# Side-chain preferences of a minibinder against Nucleolar protein 8

The site on Nucleolar protein 8 from Euacanthomorphacea poses a mixed chemical problem. Its strands expose arginine and lysine among aromatic rings and an acidic side chain, a loop offers backbone hydrogen-bonding groups, and a helix presents hydrophobic side chains. A binder has to make up for the water it displaces from the polar groups while fitting the shape of the nonpolar ones.

The target sequence, which may be one domain of the protein, is: IMSNRRTRLYVGGLSHTVTQKDLKDRFGKFGDVEDVELRIRRDTEGVPYKTFGYININISDANLKRCFSVLNKSKWKGGTLRIEIAKESFLQRRQREAAQTMSKSTIGVGQKRGEAKKEISDSRCLRSF

The starting design, a helical minibinder of 85 residues, is: SEEERTIRENFREMESVVRMNLPPGSADALIEELKSPGGRAFMRFLAEDVEAYEEIIDLLQEDPAKYAAIVSQLIAEHAEALANQ

Predicted structure:
């Protein structure tokens, strides 16, 4: 059974003239575009020097392959598209991993004894961060 | 290579953003950290993870002091990983 999946795409290589509607129209041929985020970076004089975006799209695996085959590295509106499958925010992932480590450490701290084997210093050097 | 080109382009952009948003002394210090072995490992990671790179660039502009400290911490983490190889 083929089913659409929610996929987030990074889309780089956009000219500064590209709009959210342009992205929705272009990618909408491959799936259901739910959201478009467009980012424009400007120098100190306010001149755009980099434009990229993120697209949330419900799309089948087959259409995702077709989307990459057709659009990736293609020239569009004065730029050359660079498309990648996006990941979870890096800092959110790092924060979650830090929380998991803290949780695991807490569980480990609760394990104190043993039984037949003794180590006198069950060491007070619990090192935390 | 294409990865090396990306690293050079990203470094140039990050240097510009850092100098634009931090006091000169702080900017110089962070740029020297980026040139260190840990900094180079961090920049290679960012060349492989474009969303992480773009997120960090955006945050350095939005809250420079906070995210300069976070970048410095990430550089140190990558330096430690190299030392443990």
């Amino acid at each position: 059974i083929m089913s659409n999946r929610r996929t987030r795409l990074y889309v780089g290589g956009l000219s500064h003239t590209v709009t959210q509607k342009d992205l929705k129209d272009r990618f909408g041929k491959f799936g259901d575009v739910e959201d478009v985020e467009l980012r424009i970076r400007r120098d100190t004089e306010g001149v755009p020097y980099k434009t990229f975006g993120y697209i949330n799209i419900n799309i089948s695996d087959a259409n995702l392959k077709r989307c990459f085959s057709v659009l990736n590295k293609s020239k569009w509106k004065g730029g050359t598209l660079r498309i990648e499958i996006a990941k979870e925010s890096f800092l959110q992932r790092r924060q979650r991993e830090a929380a998991q480590t803290m949780s695991k450490s807490t569980i480990g701290v609760g394990q104190k004894r043993g039984e037949a084997k003794k180590e006198i210093s069950d060491s007070r050097c619990l090192r935390s961060f | 290579s294409e990865e090396e080109r990306t690293i050079r382009e990203n470094f140039r952009e990050m240097e510009s953003v850092v100098r634009m948003n931090l006091p000169p002394g702080s900017a110089d210090a962070l740029i020297e950290e980026l040139k260190s072995p840990g900094g180079r490992a961090f920049m290679r990671f960012l060349a492989e993870d474009v969303e992480a790179y773009e997120e960090i660039i955006d945050l350095l502009q939005e809250d420079p002091a906070k995210y300069a400290a976070i970048v410095s911490q990430l550089i140190a983490e990558h330096a430690e990983a190299l030392a443990n190889q």

Every structure and binding outcome described here is computed rather than measured. Each mutant is compared with the working design, the best variant up to that point, and all substitutions are in the binder.

## The basic strand surface

The first mutant combines F45I, I57R and D58A. In the starting design, F45 on helix 3 rests against target F90. On helix 4, I57 lies against target R41, and D58 forms salt bridges with target R39 and R41. The mutant underperforms by a wide margin in silico and has no reliable placement on the target. Removing an acid and adding an arginine beside target arginines plausibly causes repulsion, but this cannot be separated from the loss of the aromatic ring.

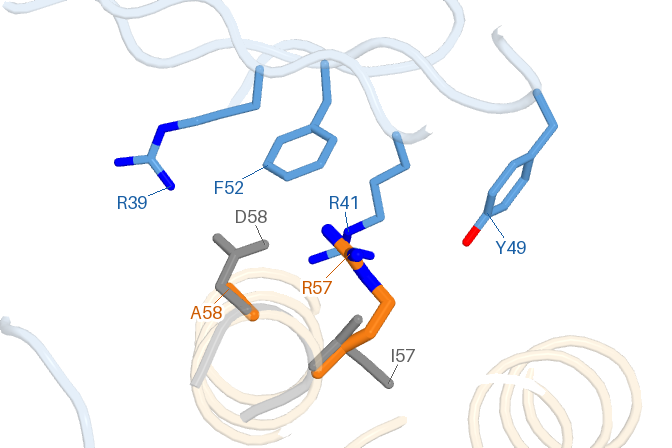
Binder substitutions D58A and I57R near target R39, R41, Y49 and F52, with old side chains in gray, new ones in orange and target residues in blue. Throughout, dashed lines are the polar contacts of just the one model drawn; the text follows the consensus of the predictions, so the two can differ.

E13K reverses a charge on helix 1, where the glutamate pairs with target R41 and K50 and both touches and hydrogen-bonds to target Y49. The modelled interaction gets weaker. The lysine finds no steady partner and the binder shifts, costing its E54 the backbone hydrogen bond to target R41, the salt bridge to K50 and the contact with F52. A positive charge is probably unwelcome beside this basic patch.

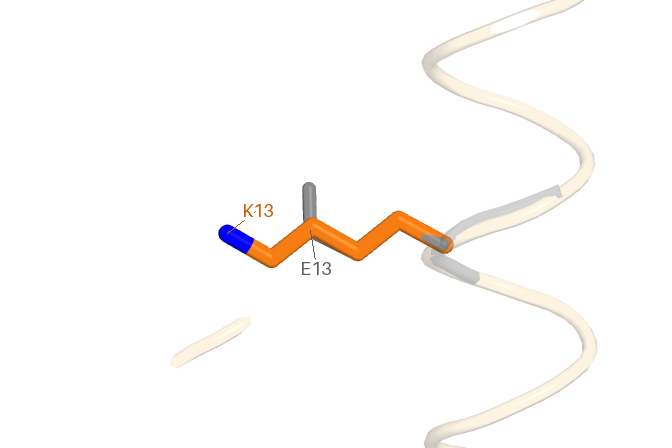
Binder substitution E13K, with the previous binder superimposed on the mutant.

E54Y places an aromatic ring on helix 4. The original glutamate forms salt bridges with target R41 and K50, makes a backbone hydrogen bond to R41 and leans on target F52. The predicted effect is strongly negative, and no dependable bound arrangement emerges. Either the lost charge or the added bulk could be responsible.

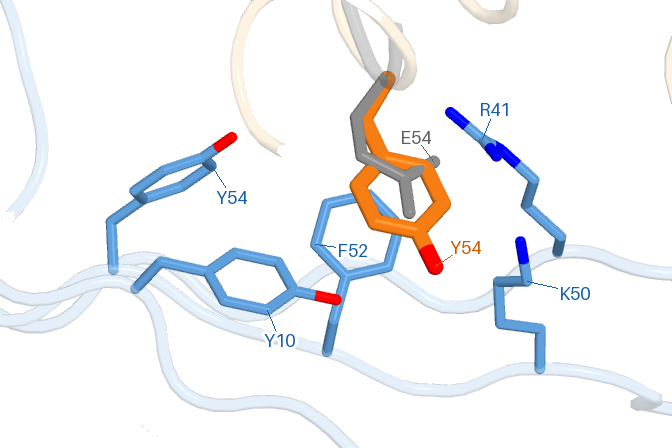
Binder substitution E54Y among target Y10, R41, K50, F52 and Y54.

E54V replaces the same glutamate, the partner of target R41, K50 and F52, with a small branched side chain. The mutant performs about as well as the working design in silico and is not adopted. In a shifted pose, valine keeps only the contact with F52. The salt bridges therefore appear dispensable here, which points to size as the likelier problem with tyrosine.

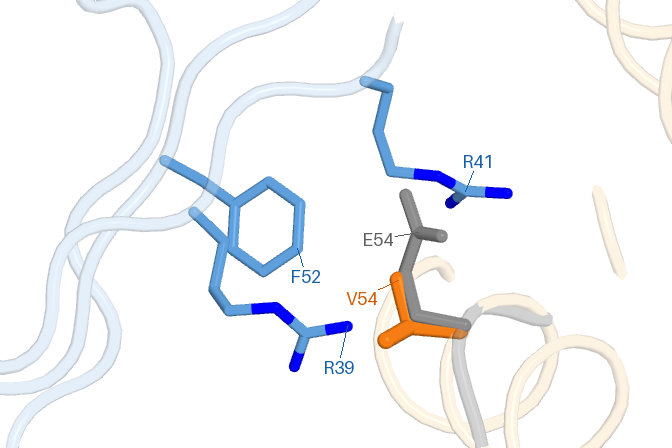
Binder substitution E54V beside target R39, R41 and F52.

## The target helix and the binder's periphery

L59I alters the branching of a helix 4 residue that sits against target L91. The modelled interaction gets stronger, and this mutant becomes the working design. Isoleucine still touches L91, while binder E51 gains packing against target K87. The new shape may let helix 4 settle more closely, although the contacts at position 59 itself show no difference.

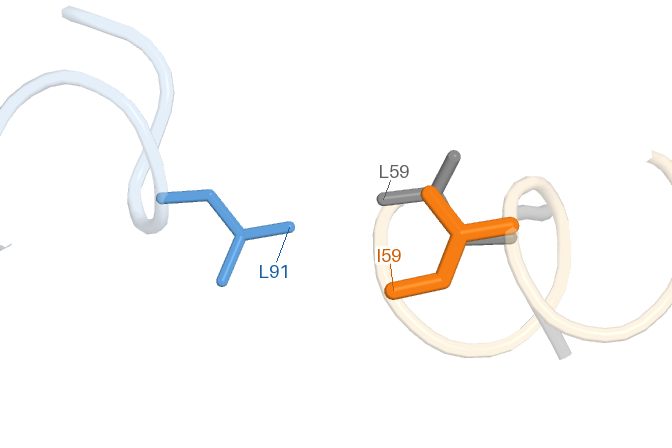
Binder substitution L59I next to target L91.

E33M swaps an acid for a flexible nonpolar side chain on helix 2, at a position with no persistent target contact. The predicted effect is neutral, and E33 stays. Methionine also lacks a steady partner, and the binder moves enough for E51 to lose its packing against target K87. Position 33 seems to contribute little to the interface.

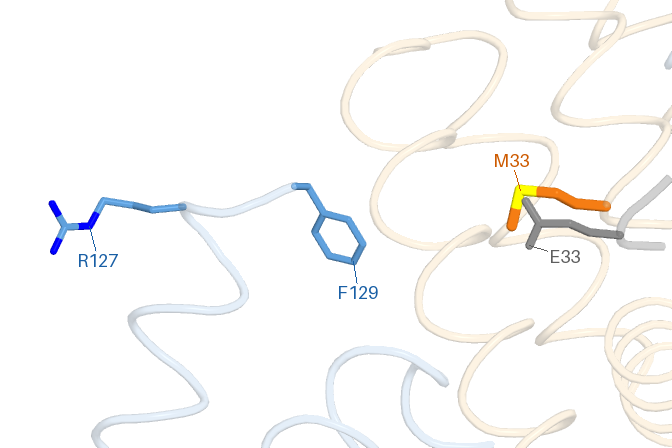
Binder substitution E33M, shown with target R127 and F129.

L74E introduces a charge on helix 5, where leucine lies against target F90 and R94. The modelled interaction is essentially unchanged, so L74 is retained. Glutamate still touches F90 and forms a salt bridge with R94. As the pose adjusts, binder I70 reaches target L91, while binder E13 loses its salt bridge to target R41. These gains and losses may roughly cancel.

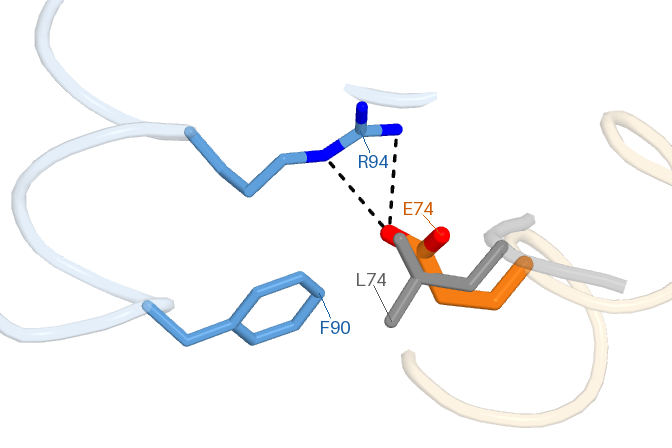
Binder substitution L74E beside target F90 and R94.

## Helix 4 and its surroundings

The next mutant carries F45L, E51R and E54Y. Binder F45 touches target F90, and E54 engages target R41, K50 and F52. Binder E51 nestles against target Y10, A86 and K87 and hydrogen-bonds to the K87 backbone, with its charge close to that of target E84. The predicted effect is strongly negative, with no trustworthy pose. E54Y has already proved damaging alone and could account for this, so little can be inferred about the other substitutions.

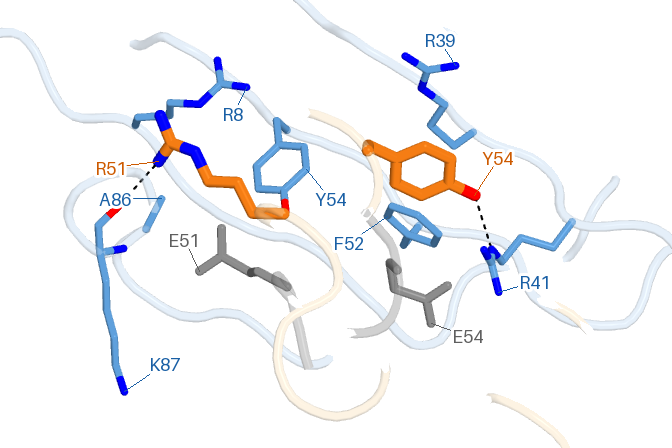
Binder substitutions E51R and E54Y, with target residues including R41, F52, A86 and K87.

A29F, Y53D and S72Y are spread over helices 2, 4 and 5. Binder Y53 only grazes target K50, and neither A29 nor S72 has a lasting target contact. The modelled interaction gets much weaker. D53 forms a salt bridge with target K50, but the binder shifts and its E13 no longer pairs with target R41. Neither new aromatic residue engages the target steadily. The contacts do not explain so large a drop, and an effect on the binder's own packing is one possibility.

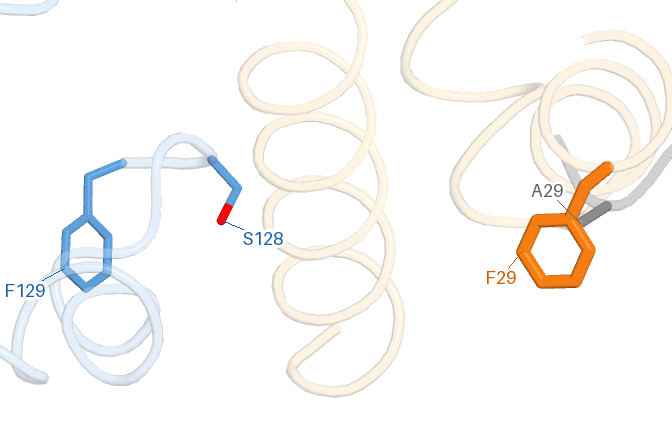
Binder substitution A29F, shown with target S128 and F129.

E51I, Y53Q and E54Y all fall within helix 4. They replace the acid near target Y10, A86 and K87, the tyrosine that brushes target K50, and the acid paired with target R41 and K50. This mutant greatly underperforms in silico and cannot be placed with confidence. The result matches the other mutants containing E54Y, again suggesting that the ring fits poorly, and leaves the roles of E51I and Y53Q unresolved.

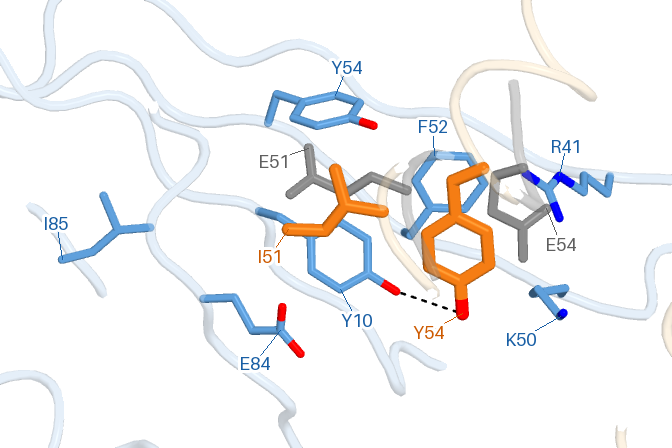
Binder substitutions E54Y and E51I, with target residues including Y10, R41, K50, F52 and E84.

Another combination joins M20I, D58Y and S72W. Binder M20 touches target T44, D58 pairs with target R39 and R41, and S72 has no regular partner. The predicted effect is large and negative, and the bound geometry is uncertain. Tyrosine cannot reproduce the charge pairing of aspartate, which is a plausible cause, though the other substitutions may contribute.

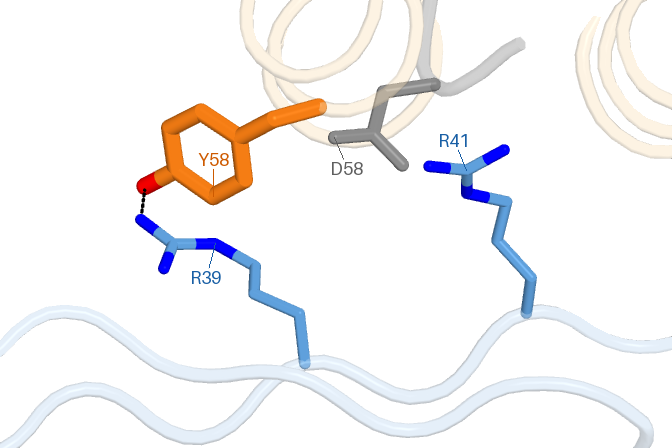
Binder substitution D58Y beside target R39 and R41.

E51L, D58V and Q73S remove the acid next to target Y10, A86 and K87, remove the acid facing target R39 and R41, and shorten a helix 5 residue with no steady contact. The modelled interaction gets weaker. L51 keeps the packing against Y10 and A86 but loses the hold on K87, and V58 has no lasting partner. S73 gains a hydrogen bond to target R94, while in the shifted pose binder E54 loses its backbone hydrogen bond to target R41. The losses around the strand arginines probably outweigh the new bond.

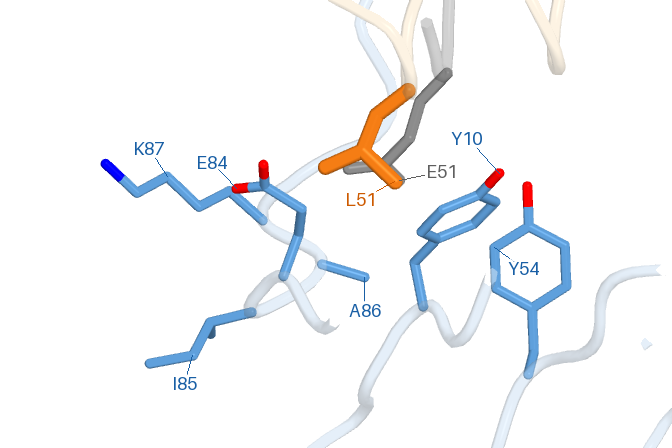
Binder substitution E51L among target Y10, Y54, E84, I85, A86 and K87.

E13W, E51I and I57E redistribute the binder's acids. Beforehand, E13 engages target R41, Y49 and K50, E51 contacts target Y10, A86 and K87, and I57 rests on target R41. The mutant is on a par with the working design in silico and is not carried forward. The binder repositions, with W13 lying against target D43 and Y49 and hydrogen-bonding to Y49. I51 touches Y10 and A86, and E57 only skims R41 and Y49. Tryptophan packing and the removal of a charge near target E84 may offset the lost polar contacts.

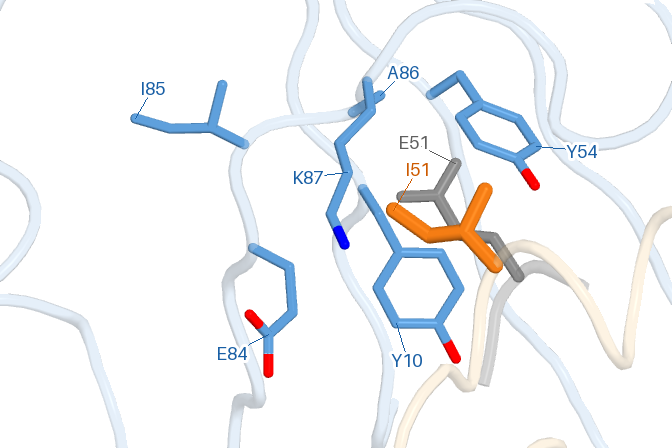
Binder substitution E51I among target Y10, Y54, E84, I85, A86 and K87.

V50I, I57V and D58L alter residues along helix 4. V50 touches target Y10, I57 touches target R41, and D58 forms salt bridges with target R39 and R41. The mutant underperforms severely in silico, leaving no credible pose to inspect. Every mutant lacking D58 fares poorly, which suggests that this acid matters, although none changes it alone.

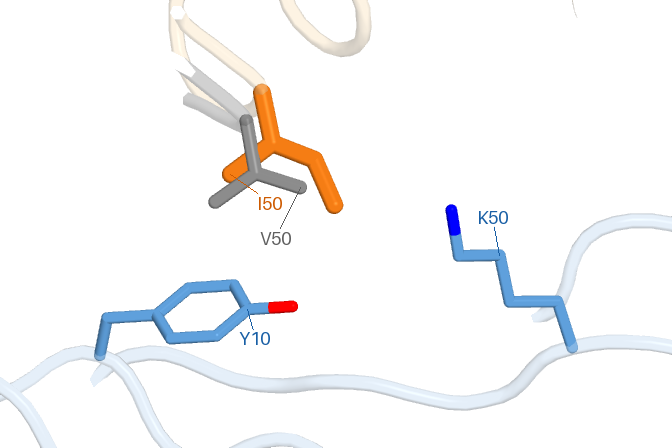
Binder substitution V50I near target Y10 and K50.

## Helix 4 against the target's loop and helix

E51Q exchanges an acid for an amide of similar size, in a working design that still differs from the start only by L59I. The glutamate contacts target Y10, A86 and K87, bonds to the K87 backbone and lies near target E84. The modelled interaction gets much stronger, and the substitution joins the working design. In an adjusted pose, glutamine preserves the packing and the K87 bond, and adds hydrogen bonds to target E84 and the backbone of I85. The likely reason is that an amide can donate hydrogen bonds as well as accept them, turning a repulsive neighbour into a partner. Leucine and isoleucine also remove the charge, but their side chains cannot make these bonds.

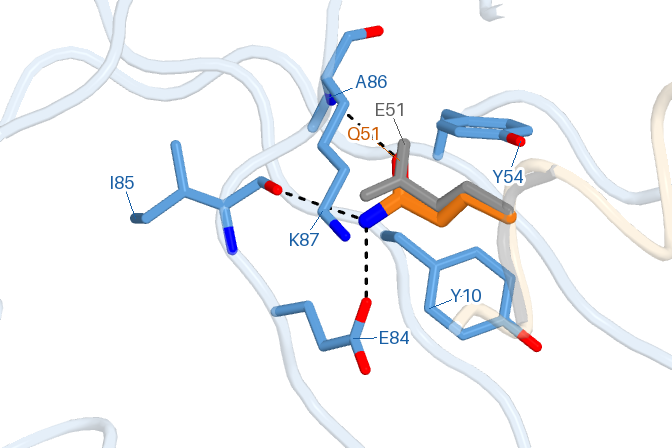
Binder substitution E51Q among target Y10, Y54, E84, I85, A86 and K87.

A52I, I57L and I59A rearrange nonpolar bulk on helix 4, where the old residues touch target F90, R41 and L91, respectively. The mutant outperforms the working design in silico, and all three substitutions are kept. I52 and L57 retain the same partners, whereas A59 hardly reaches L91. Binder I56 now lies against target L91, and binder Q61 hydrogen-bonds to target R41. The redistributed bulk may seat the helix better, but no single substitution can be credited.

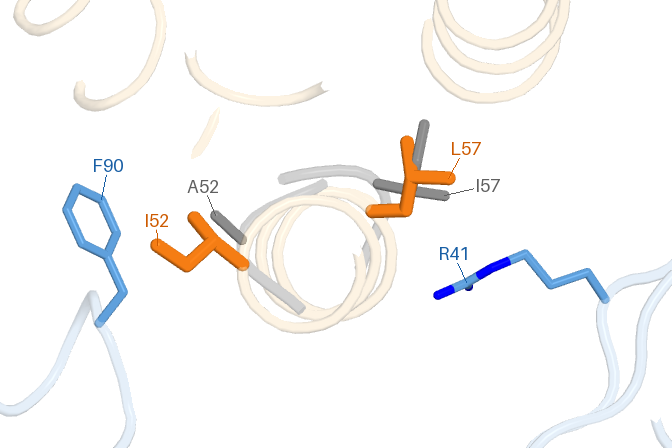
Binder substitutions A52I and I57L with target F90 and R41.

## The interface as a whole

The best design of the series carries E51Q, A52I, I57L and L59A relative to the start, with alanine superseding the earlier isoleucine at position 59. It far outperforms the starting design in silico, and its interface is predicted with confidence.

Its sequence is: SEEERTIRENFREMESVVRMNLPPGSADALIEELKSPGGRAFMRFLAEDVQIYEEILDALQEDPAKYAAIVSQLIAEHAEALANQ

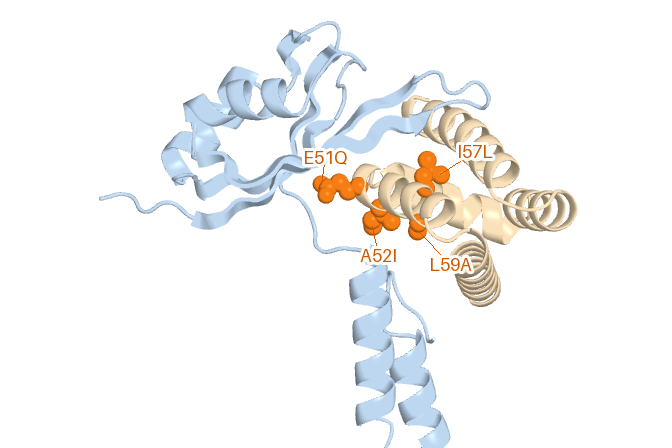
The whole final complex, with the target in pale blue, the binder in pale orange and side chains that differ from the start as orange spheres.

The predictions favor a binder whose helix 4 carries most of the interface. The clearest preference is for glutamine at binder position 51, a neutral donor and acceptor that bonds to target E84 and the backbone of I85 and K87. Nearby, binder V50 rests on target Y10 and R82, D49 pairs with target K87, and E55 hydrogen-bonds to target S89 and the backbone of F90 and L91. D49 and E55 are never varied, so their value is inferred from structure alone.

Opposite target R39, R41 and K50, the predictions favor an acidic face built from binder E13, E54 and D58, supported by L57 and Q61. D58 appears worth keeping, on the evidence of combined substitutions. Position 54 tolerates valine, and position 13 accepts tryptophan in one combination. Around target F90 and L91, the favored surface is largely nonpolar, formed by binder F45, I52, I56, Y67 and L74, although position 74 also accepts a glutamate that pairs with target R94.

The predictions argue against lysine at binder position 13, tyrosine at position 54 and an acid at position 51 beside target E84. With less certainty, they also disfavor replacing the acid at position 58 with a nonpolar or aromatic side chain.